The target is a DUF6197 family protein from Streptomyces.

Target sequence: MPEISKADVYRKAAEVIVRDGKTEGRLVEGTDRGTRDSEIIGRLVSGQGAVCAIGACARAEAELYGNLPVGEADLLYGRYSFGVDWDLGLGLKVYSIFAVNDDRHTSAEDIALLLKHRAEEIDGG

Starting nanobody, numbered sequentially along its chain: EVQLVESGGGLVQAGESLRLSCAASGSTSDIIAMGWYRQPPGKQREGVAAISLINIKNYAESVKGRFAISKANAKNTVYLQMNSLRPEDTAVYYCKVRILRRFYWGQGTQVTVSS

In silico complex, binder last:
């Protein structure tokens, strides 16, 4: 496994999503279910278009390490550990980062704050 | 070094309203969640309402429709609007805050609802 710091990716992704904007229902603006994986990945790497939370992580990795070694867009969903419930404490949980991202009341800044807290959880052990 | 200051408690008649405030100060840049618990006389502390950094909320069933939680991020303050108060709402109300992986409690504010 390459030496990728997930915490560093999350911190950079917080910057990316605020900088480039948040999109809903897709990894990157301008794509859909019929879009080739190479085009989705190319838009992420080149910095074109707004991103969802997972797309922000992918773009962040590409910016930090100069490479995104993923050939299929669907593999990105598992790469950044968004598939588990996030326990916020006080009886509050994020059951789906997709649902949070796709909620019209969730801003790019809200997603960035969540990504920063995820990074702190990883670093703080 | 986090300090929580609760205010807004007091003595009221059944059916009246109160608004509790809890202000967090110190190392508060990473507040994940804030909320309210209460301890009725002779009973264990129980959750009342909570709000997350992304505005996800929960409420105890006994207070839904009567209590409303909100926050002011710029002030690191959480509020509990308590409407249609009943004698069984009498308790010490405690603020609880999560910052990173740690939880902090306020010292509590008394709410007494007379018949």
């Amino acid at each position: 496994m390459p030496e990728i710091s997930k915490a560093d990716v999350y911190r950079k992704a917080a910057e990316v999503i605020v900088r480039d904007g948040k999109t809903e229902g897709r990894l990157v603006e301008g794509t859909d279910r019929g879009t080739r994986d190479s085009e989705i990945i190319g838009r992420l790497v080149s910095g074109q278009g707004a991103v969802c939370a997972i797309g922000a992580c992918a773009r962040a990795e590409a910016e930090l390490y100069g490479n995104l070694p993923v050939g299929e867009a669907d593999l990105l969903y598992g790469r950044y550990s968004f598939g588990v419930d996030w326990d916020l404490g006080l009886g509050l949980k994020v059951y789906s980062i997709f649902a949070v991202n796709d909620d019209r009341h969730t801003s790019a800044e809200d997603i960035a704050l969540l990504l920063k807290h995820r990074a702190e959880e990883i670093d703080g052990g | 070094e986090v300090q929580l200051v609760e205010s807004g408690g007091g003595l009221v008649q059944a059916g009246e309203s109160l608004r509790l405030s809890c202000a967090a100060s110190g190392s508060t840049s990473d507040i994940i969640a804030m909320g309210w618990y209460r301890q009725p006389p002779g009973k264990q502390r129980e959750g009342v309402a909570a709000i997350s950094l992304i505005n996800i909320k929960n409420y105890a069933e006994s207070v839904k429709g009567r209590f409303a939680i909100s926050k002011a991020n710029a002030k690191n303050t959480v509020y509990l609007q308590m409407n249609s108060l009943r004698p069984e709402d009498t308790a010490v109300y405690y603020c609880k805050v999560r910052i990173l992986r740690r939880f902090y409690w306020g010292q509590g504010t008394q709410v007494t609802v007379s018949s």

No experiment stands behind these structures or binding outcomes; all are computed predictions.

A binder with Leu53 to Ile and Ile54 to Lys is predicted to be far weaker than its parent, the best design so far. In CDR2, Leu53 originally rests against target Leu113, and Ile54 against target Val100 and Asp110. The mutant cannot be placed reliably. Lysine might pair with the aspartate, but a charge may sit poorly on this partly nonpolar surface. The starting design stays.

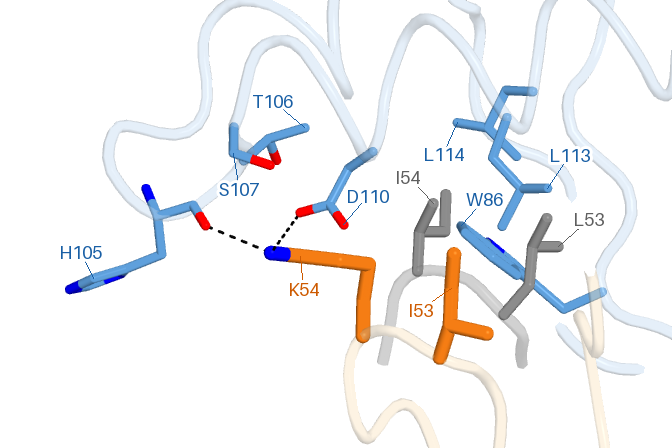
Leu53 to Ile and Ile54 to Lys near target Asp110, Leu113 and Leu114, with old side chains gray, new ones orange and target residues blue. Here and below, any dashes link polar atoms that lie close in one sampled model; the discussion ignores those that don't recur across predictions.

Set against the parent, Ala33 to Val with Leu53 to Val is computed to bind better. In CDR1, Ala33 reaches only target Leu90, whereas valine also meets Leu88, plausibly filling nonpolar space. Val53 keeps the contact with target Leu113. Binder Asp30 gains a salt bridge to target Lys116, and binder Ile32 and Tyr37 pick up target Leu114 and Leu90, respectively. The credit is shared, and both mutations are carried forward.

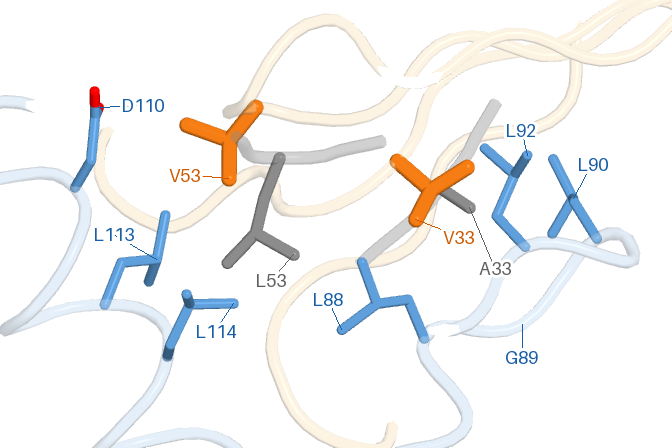
Ala33 to Val and Leu53 to Val beside target Leu88, Leu90 and Leu113.

The next mutant carries Ile56 to Tyr and Asn58 to Lys, both in CDR2, and is predicted to be neither stronger nor weaker. Ile56 grazes target Leu92 and Lys93, and tyrosine extends this light contact to Val94 and Val100. Lys58 stays against target Leu92 but gives up the asparagine's hydrogen bonds to the backbone of Leu90 and Gly91. Small gains and losses may cancel, and the parent is kept.

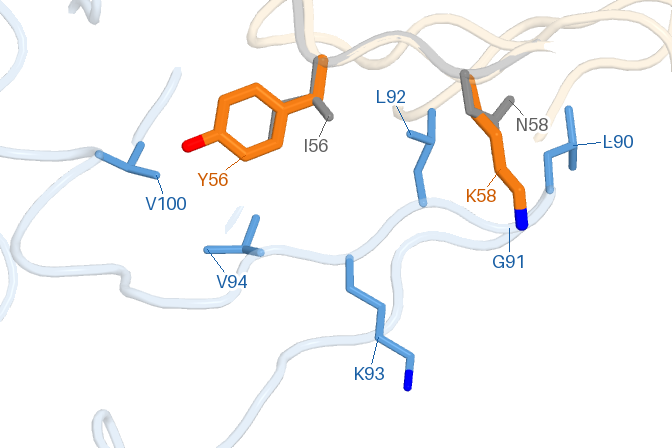
Ile56 to Tyr and Asn58 to Lys along target Leu90 to Val94 and Val100.

Introducing Gly35 to Tyr and Asn58 to Ser is expected to lower binding sharply. Gly35 of CDR1 lies just within reach of target Leu90, where an aromatic ring may not fit. Serine may be too short to replace the asparagine's backbone bonds, although the lysine mutant managed without them. No dependable complex emerges to test either idea.

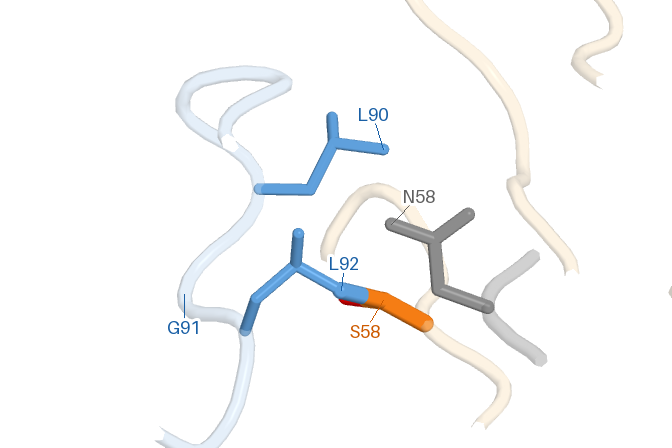
Asn58 to Ser beside target Leu90, Gly91 and Leu92.

After Ile32 to Phe and Ala50 to Gly, predicted binding deteriorates greatly. Ile32 of CDR1 sits against Leu113, Leu114 and His117 on a target helix, and Ala50 of CDR2 against the target's loop residues Leu90 and Leu92. One anchor grows while the other loses its side chain, and with no trustworthy pose the effects cannot be separated.

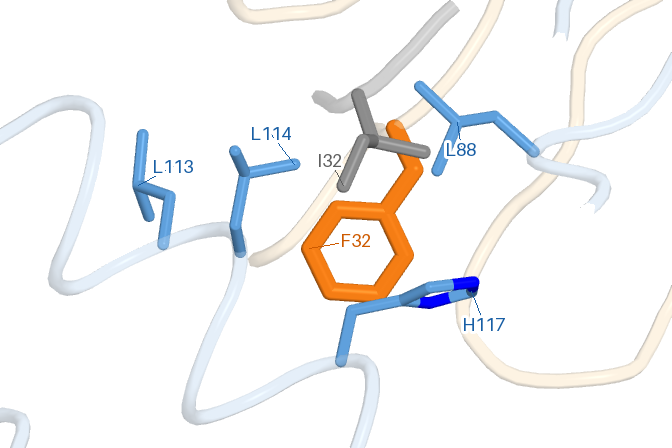
Ile32 to Phe near target Leu113, Leu114 and His117.

A binder with Ile31 to Val and Ala50 to Gly is a weaker predicted hit than the parent. Either residue at CDR1 position 31 only brushes target Leu113. Gly50, however, loses target Leu90 and hardly reaches Leu92, while binder Asn58 loses its bond to target Gly91. The alanine's methyl group probably helps seat this loop, so the unchanged parent continues.

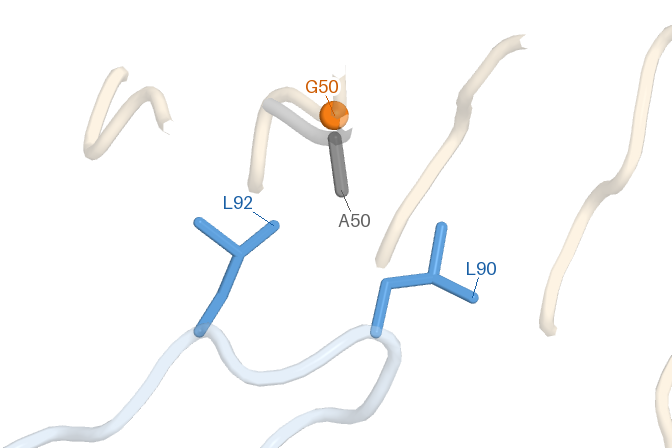
Ala50 to Gly beside target Leu90 and Leu92.

Compared with the parent, Ile51 to Phe with Asn58 to His is computed to bind far worse. Ile51 of CDR2 only skims target Leu92, while Asn58 bonds to the adjoining backbone. The mutant has no settled position on the target. Two new rings may crowd this site, or phenylalanine may disturb the nanobody's own core.

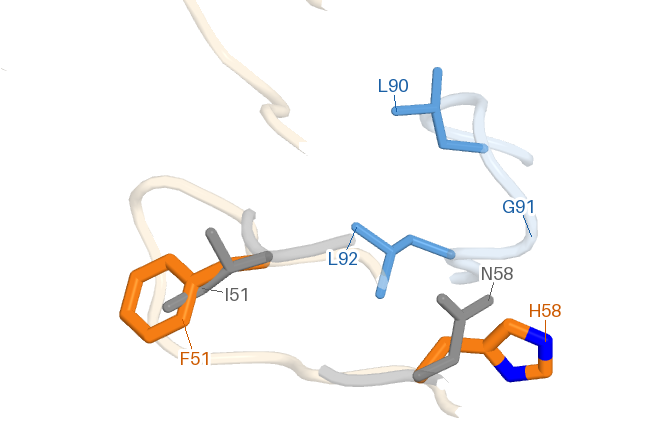
Ile51 to Phe and Asn58 to His near target Leu90, Gly91 and Leu92.

The mutant with Ile56 to Asp and Leu100 to Gln is, by prediction, much the weaker binder. In the parent, Ile56 lightly touches target Leu92 and Lys93, and Leu100 of CDR3 leans on target Glu120. Both mutations trade hydrocarbon for polar groups that are costly to shield from water. This may explain the loss, though the mutant's contacts cannot be established.

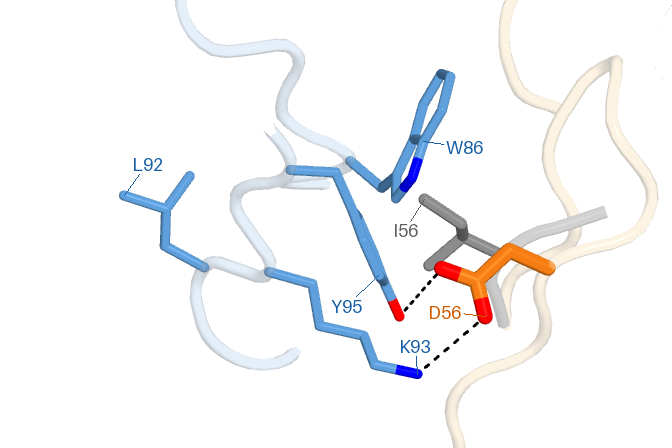
Ile56 to Asp near target Trp86, Leu92, Lys93 and Tyr95.

Introducing Val33 to Asn and Ile51 to Leu is expected to reduce binding severely. Val33 nestles against target Leu88 and Leu90, which offer an amide no side-chain hydrogen-bonding partner. The change at position 51, on the fringe of target Leu92, is conservative. No reliable pose results, and the asparagine is the likelier cause.

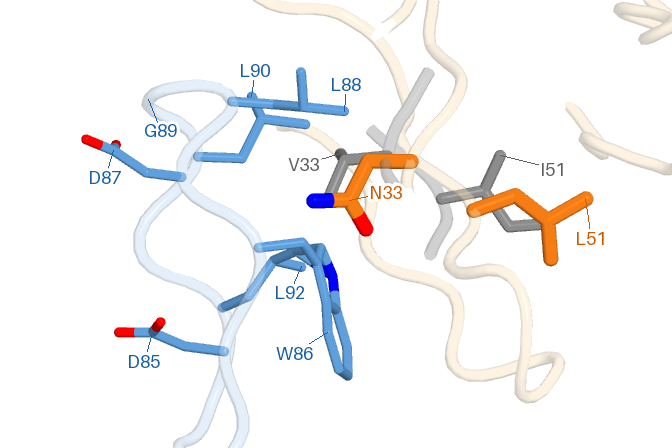
Val33 to Asn and Ile51 to Leu near target Leu88, Leu90 and Leu92.

With Ile32 to Arg and Leu100 to Ile, modelled binding falls steeply. Arginine brings a charge to the spot where Ile32 meets target Leu113, Leu114 and His117, while isoleucine moves a branch in the side chain that meets target Glu120. Burying the charge seems the greater difficulty, but there is no credible complex to inspect.

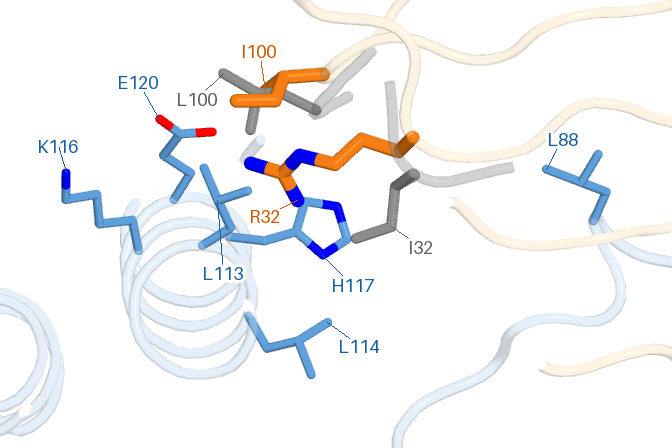
Ile32 to Arg and Leu100 to Ile near target Leu113, Leu114, His117 and Glu120.

A binder with Ile32 to Gln and Ile54 to Pro is a far weaker predicted hit. Both isoleucines touch target Leu114, and Ile54 also covers target Val100 and Asp110. Glutamine adds polarity and proline constrains the CDR2 backbone, so both holds on the helix may suffer. The mutant's placement is uncertain, and the parent stands.

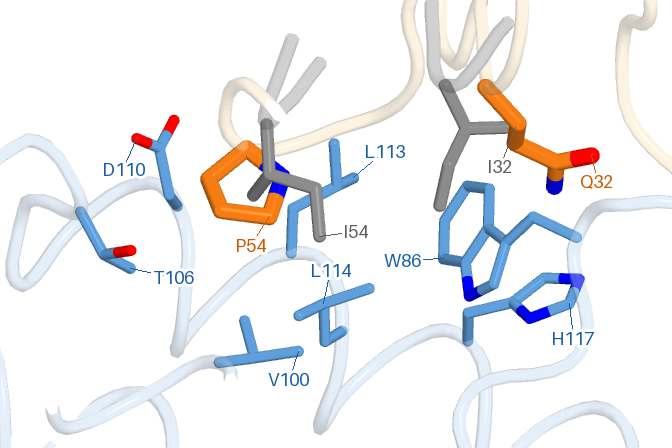
Ile32 to Gln and Ile54 to Pro near target Val100, Asp110, Leu114 and His117.

Relative to the parent, Ala50 to Asp with Leu100 to Phe is computed to bind much worse. The binder shifts, and Phe100 keeps target Glu120 while adding contact and a backbone hydrogen bond with His117. Asp50 lies against target Leu88 and Leu90, where alanine met Leu90 and Leu92, and binder Val33 and Tyr37 lose Leu90. A carboxylate among leucines probably costs more than the new contacts repay.

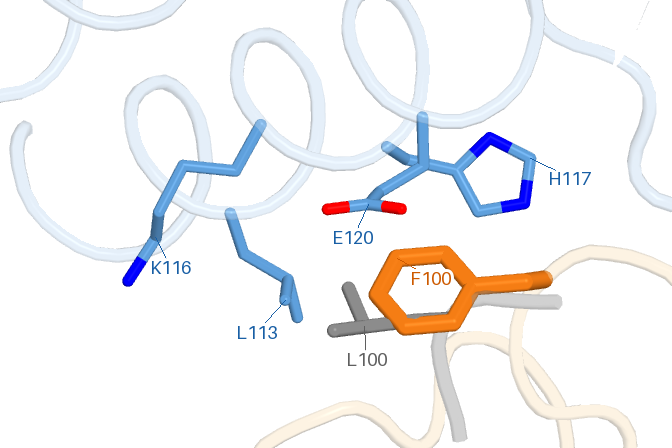
Leu100 to Phe beside target His117 and Glu120.

The mutant with Asn58 to Glu and Phe103 to Leu is predicted to be far weaker toward the target. Glutamate cannot donate hydrogen bonds as asparagine can near target Leu90 and Gly91, and leucine removes the CDR3 ring that rests on Leu90. Both could loosen the grip on one loop, although no pose is firm enough to confirm it.

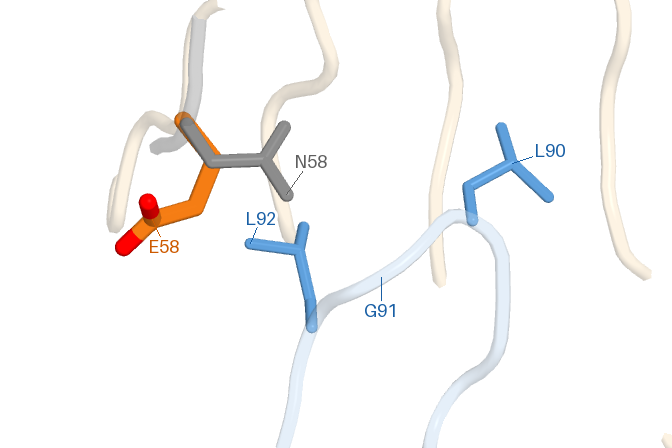
Asn58 to Glu near target Leu90, Gly91 and Leu92, with the mutant laid onto the parent's pose.

Introducing Ile51 to Leu and Val53 to Ile is expected to leave binding about the same. Position 51 still grazes target Leu92, and Ile53 adds target Asp110 to Leu113, while binder Asn58 loses its bond to target Leu90. The parent is retained. Tolerance of these two residues suggests that their earlier partners, binder Asn33 and Lys54, caused those losses.

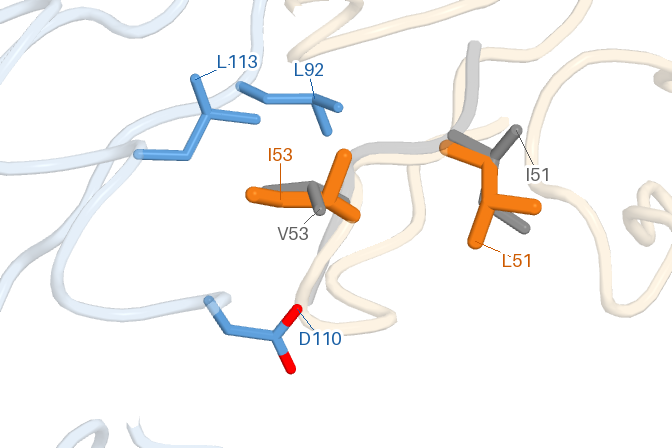
Ile51 to Leu and Val53 to Ile near target Leu92, Asp110 and Leu113.

After Ile31 to Pro and Ile56 to Tyr, predicted binding improves. The binder settles differently, with position 31 brushing target His117 instead of Leu113. Where Ile56 made only glancing contact, Tyr56 lies against target Trp86 and Tyr95 and hydrogen-bonds to Asp103, a role suited to a ring bearing a hydroxyl. Binder Val33 and Ser52 also reach target Trp86, and binder Tyr37 bonds to the backbone of target Leu88, though the salt bridge to target Lys116 is lost. Tyr56 brought no gain alongside Lys58, so its context seems to matter. Both mutations enter the parent.

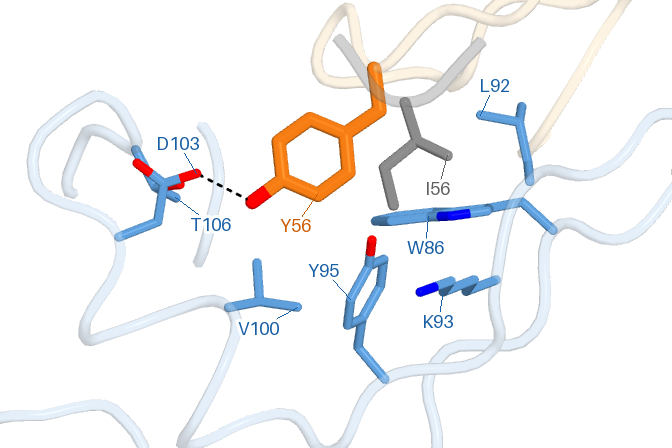
Ile56 to Tyr among target Trp86, Tyr95 and Asp103.

A binder with Tyr56 to Leu and Lys96 to Leu is a far weaker predicted hit than this parent. Leu56 keeps target Trp86 but loses Tyr95 and the bond to Asp103. In CDR3, Leu96 still touches target Leu88 but lacks the lysine's bond to its backbone, and binder Ala50 moves off target Leu90 and Leu92. Nonpolar contact alone apparently cannot replace these polar anchors.

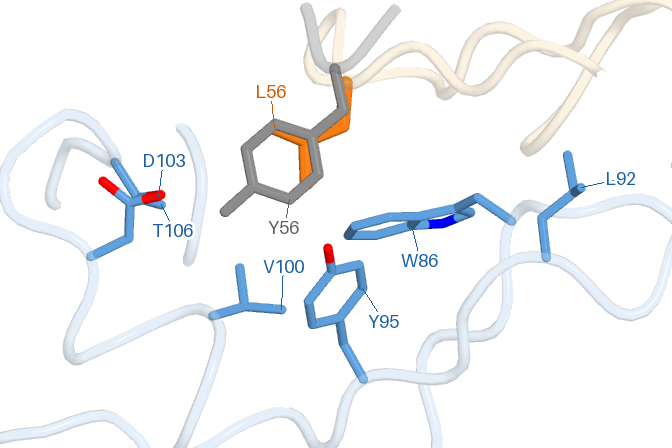
Tyr56 to Leu near target Trp86, Tyr95 and Asp103.

Against the same parent, Thr28 to Val with Leu100 to Ile is computed to bind worse. CDR1 position 28 has no lasting contact in either form. Leu100 lies along target Glu120 and Glu121, whereas isoleucine meets Glu121 and Gly125, and binder Ala50 loses target Leu92. Altered branching may seat CDR3 less well, but these modest changes do not clearly explain the decline.

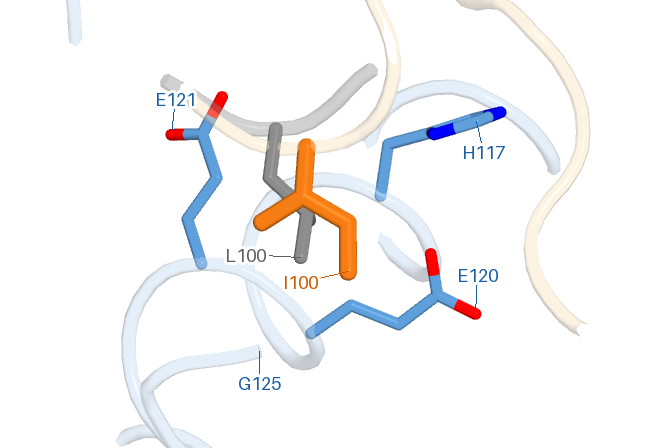
Leu100 to Ile near target Glu120, Glu121 and Gly125.

The mutant with Ile32 to Phe and Val53 to Gln is predicted to be much the stronger binder. In the shifted parent, Ile32 touches target Trp86 and His117; phenylalanine keeps both and adds Val84, Asp85 and Leu114, spanning strand, loop and helix. Gln53, like valine, stays peripheral, brushing target Trp86, Leu113, Leu114 and His117. Binder Tyr56 exchanges target Tyr95 for Leu92. The ring is the likelier source of the gain, though it is not tested alone. Its earlier poor showing may reflect the accompanying Gly50 or the different pose. Both mutations are kept.

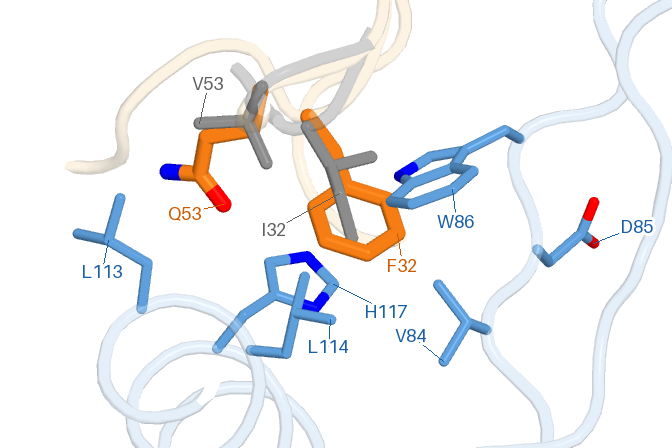
Ile32 to Phe and Val53 to Gln near target Val84, Asp85, Trp86, Leu114 and His117.

This mutant is the best design overall, with a confidently modelled interface and far better predicted binding than the start. It carries Pro31, Phe32, Val33, Gln53 and Tyr56.

Final sequence: EVQLVESGGGLVQAGESLRLSCAASGSTSDPFVMGWYRQPPGKQREGVAAISQINYKNYAESVKGRFAISKANAKNTVYLQMNSLRPEDTAVYYCKVRILRRFYWGQGTQVTVSS

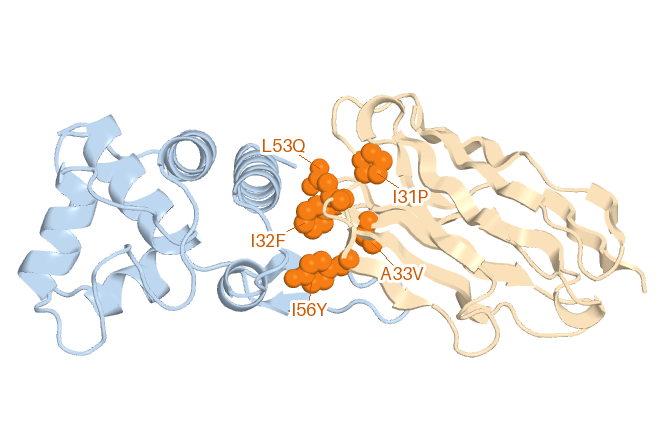
The final complex, with the target pale blue, the binder pale orange and side chains that differ from the start as orange spheres.

The predictions favor a binder that surrounds target Trp86 and covers the neighboring leucines. In the final pose, that means an aromatic ring at binder position 32 reaching toward the helix, nonpolar Val33 and Ile54, and a small Ala50 against target Leu90 and Leu92. Binder Ser52 and Phe103 add cover on target Trp86 and Leu88, respectively, while position 53 accepts varied side chains.

Polar groups are favored where they find partners. Binder Tyr56 bonds to target Asp103, and binder Tyr37, Asn58 and Lys96 bond to the target backbone from Leu88 to Leu90. In CDR3, Arg98 forms salt bridges with target Asp85 and Glu121, Leu100 lies along the end of the target helix, and Arg101 bonds to the backbone of target Gly125.

The predictions disfavor polar or charged replacements at binder positions 32, 33, 50 and 54, glycine at 50, proline at 54, bulky rings at 35 and 51, and the loss of the hydrogen-bonding groups at 56 and 96. Because every mutation is tested with a partner, these preferences remain inferences, and they may change when the pose shifts.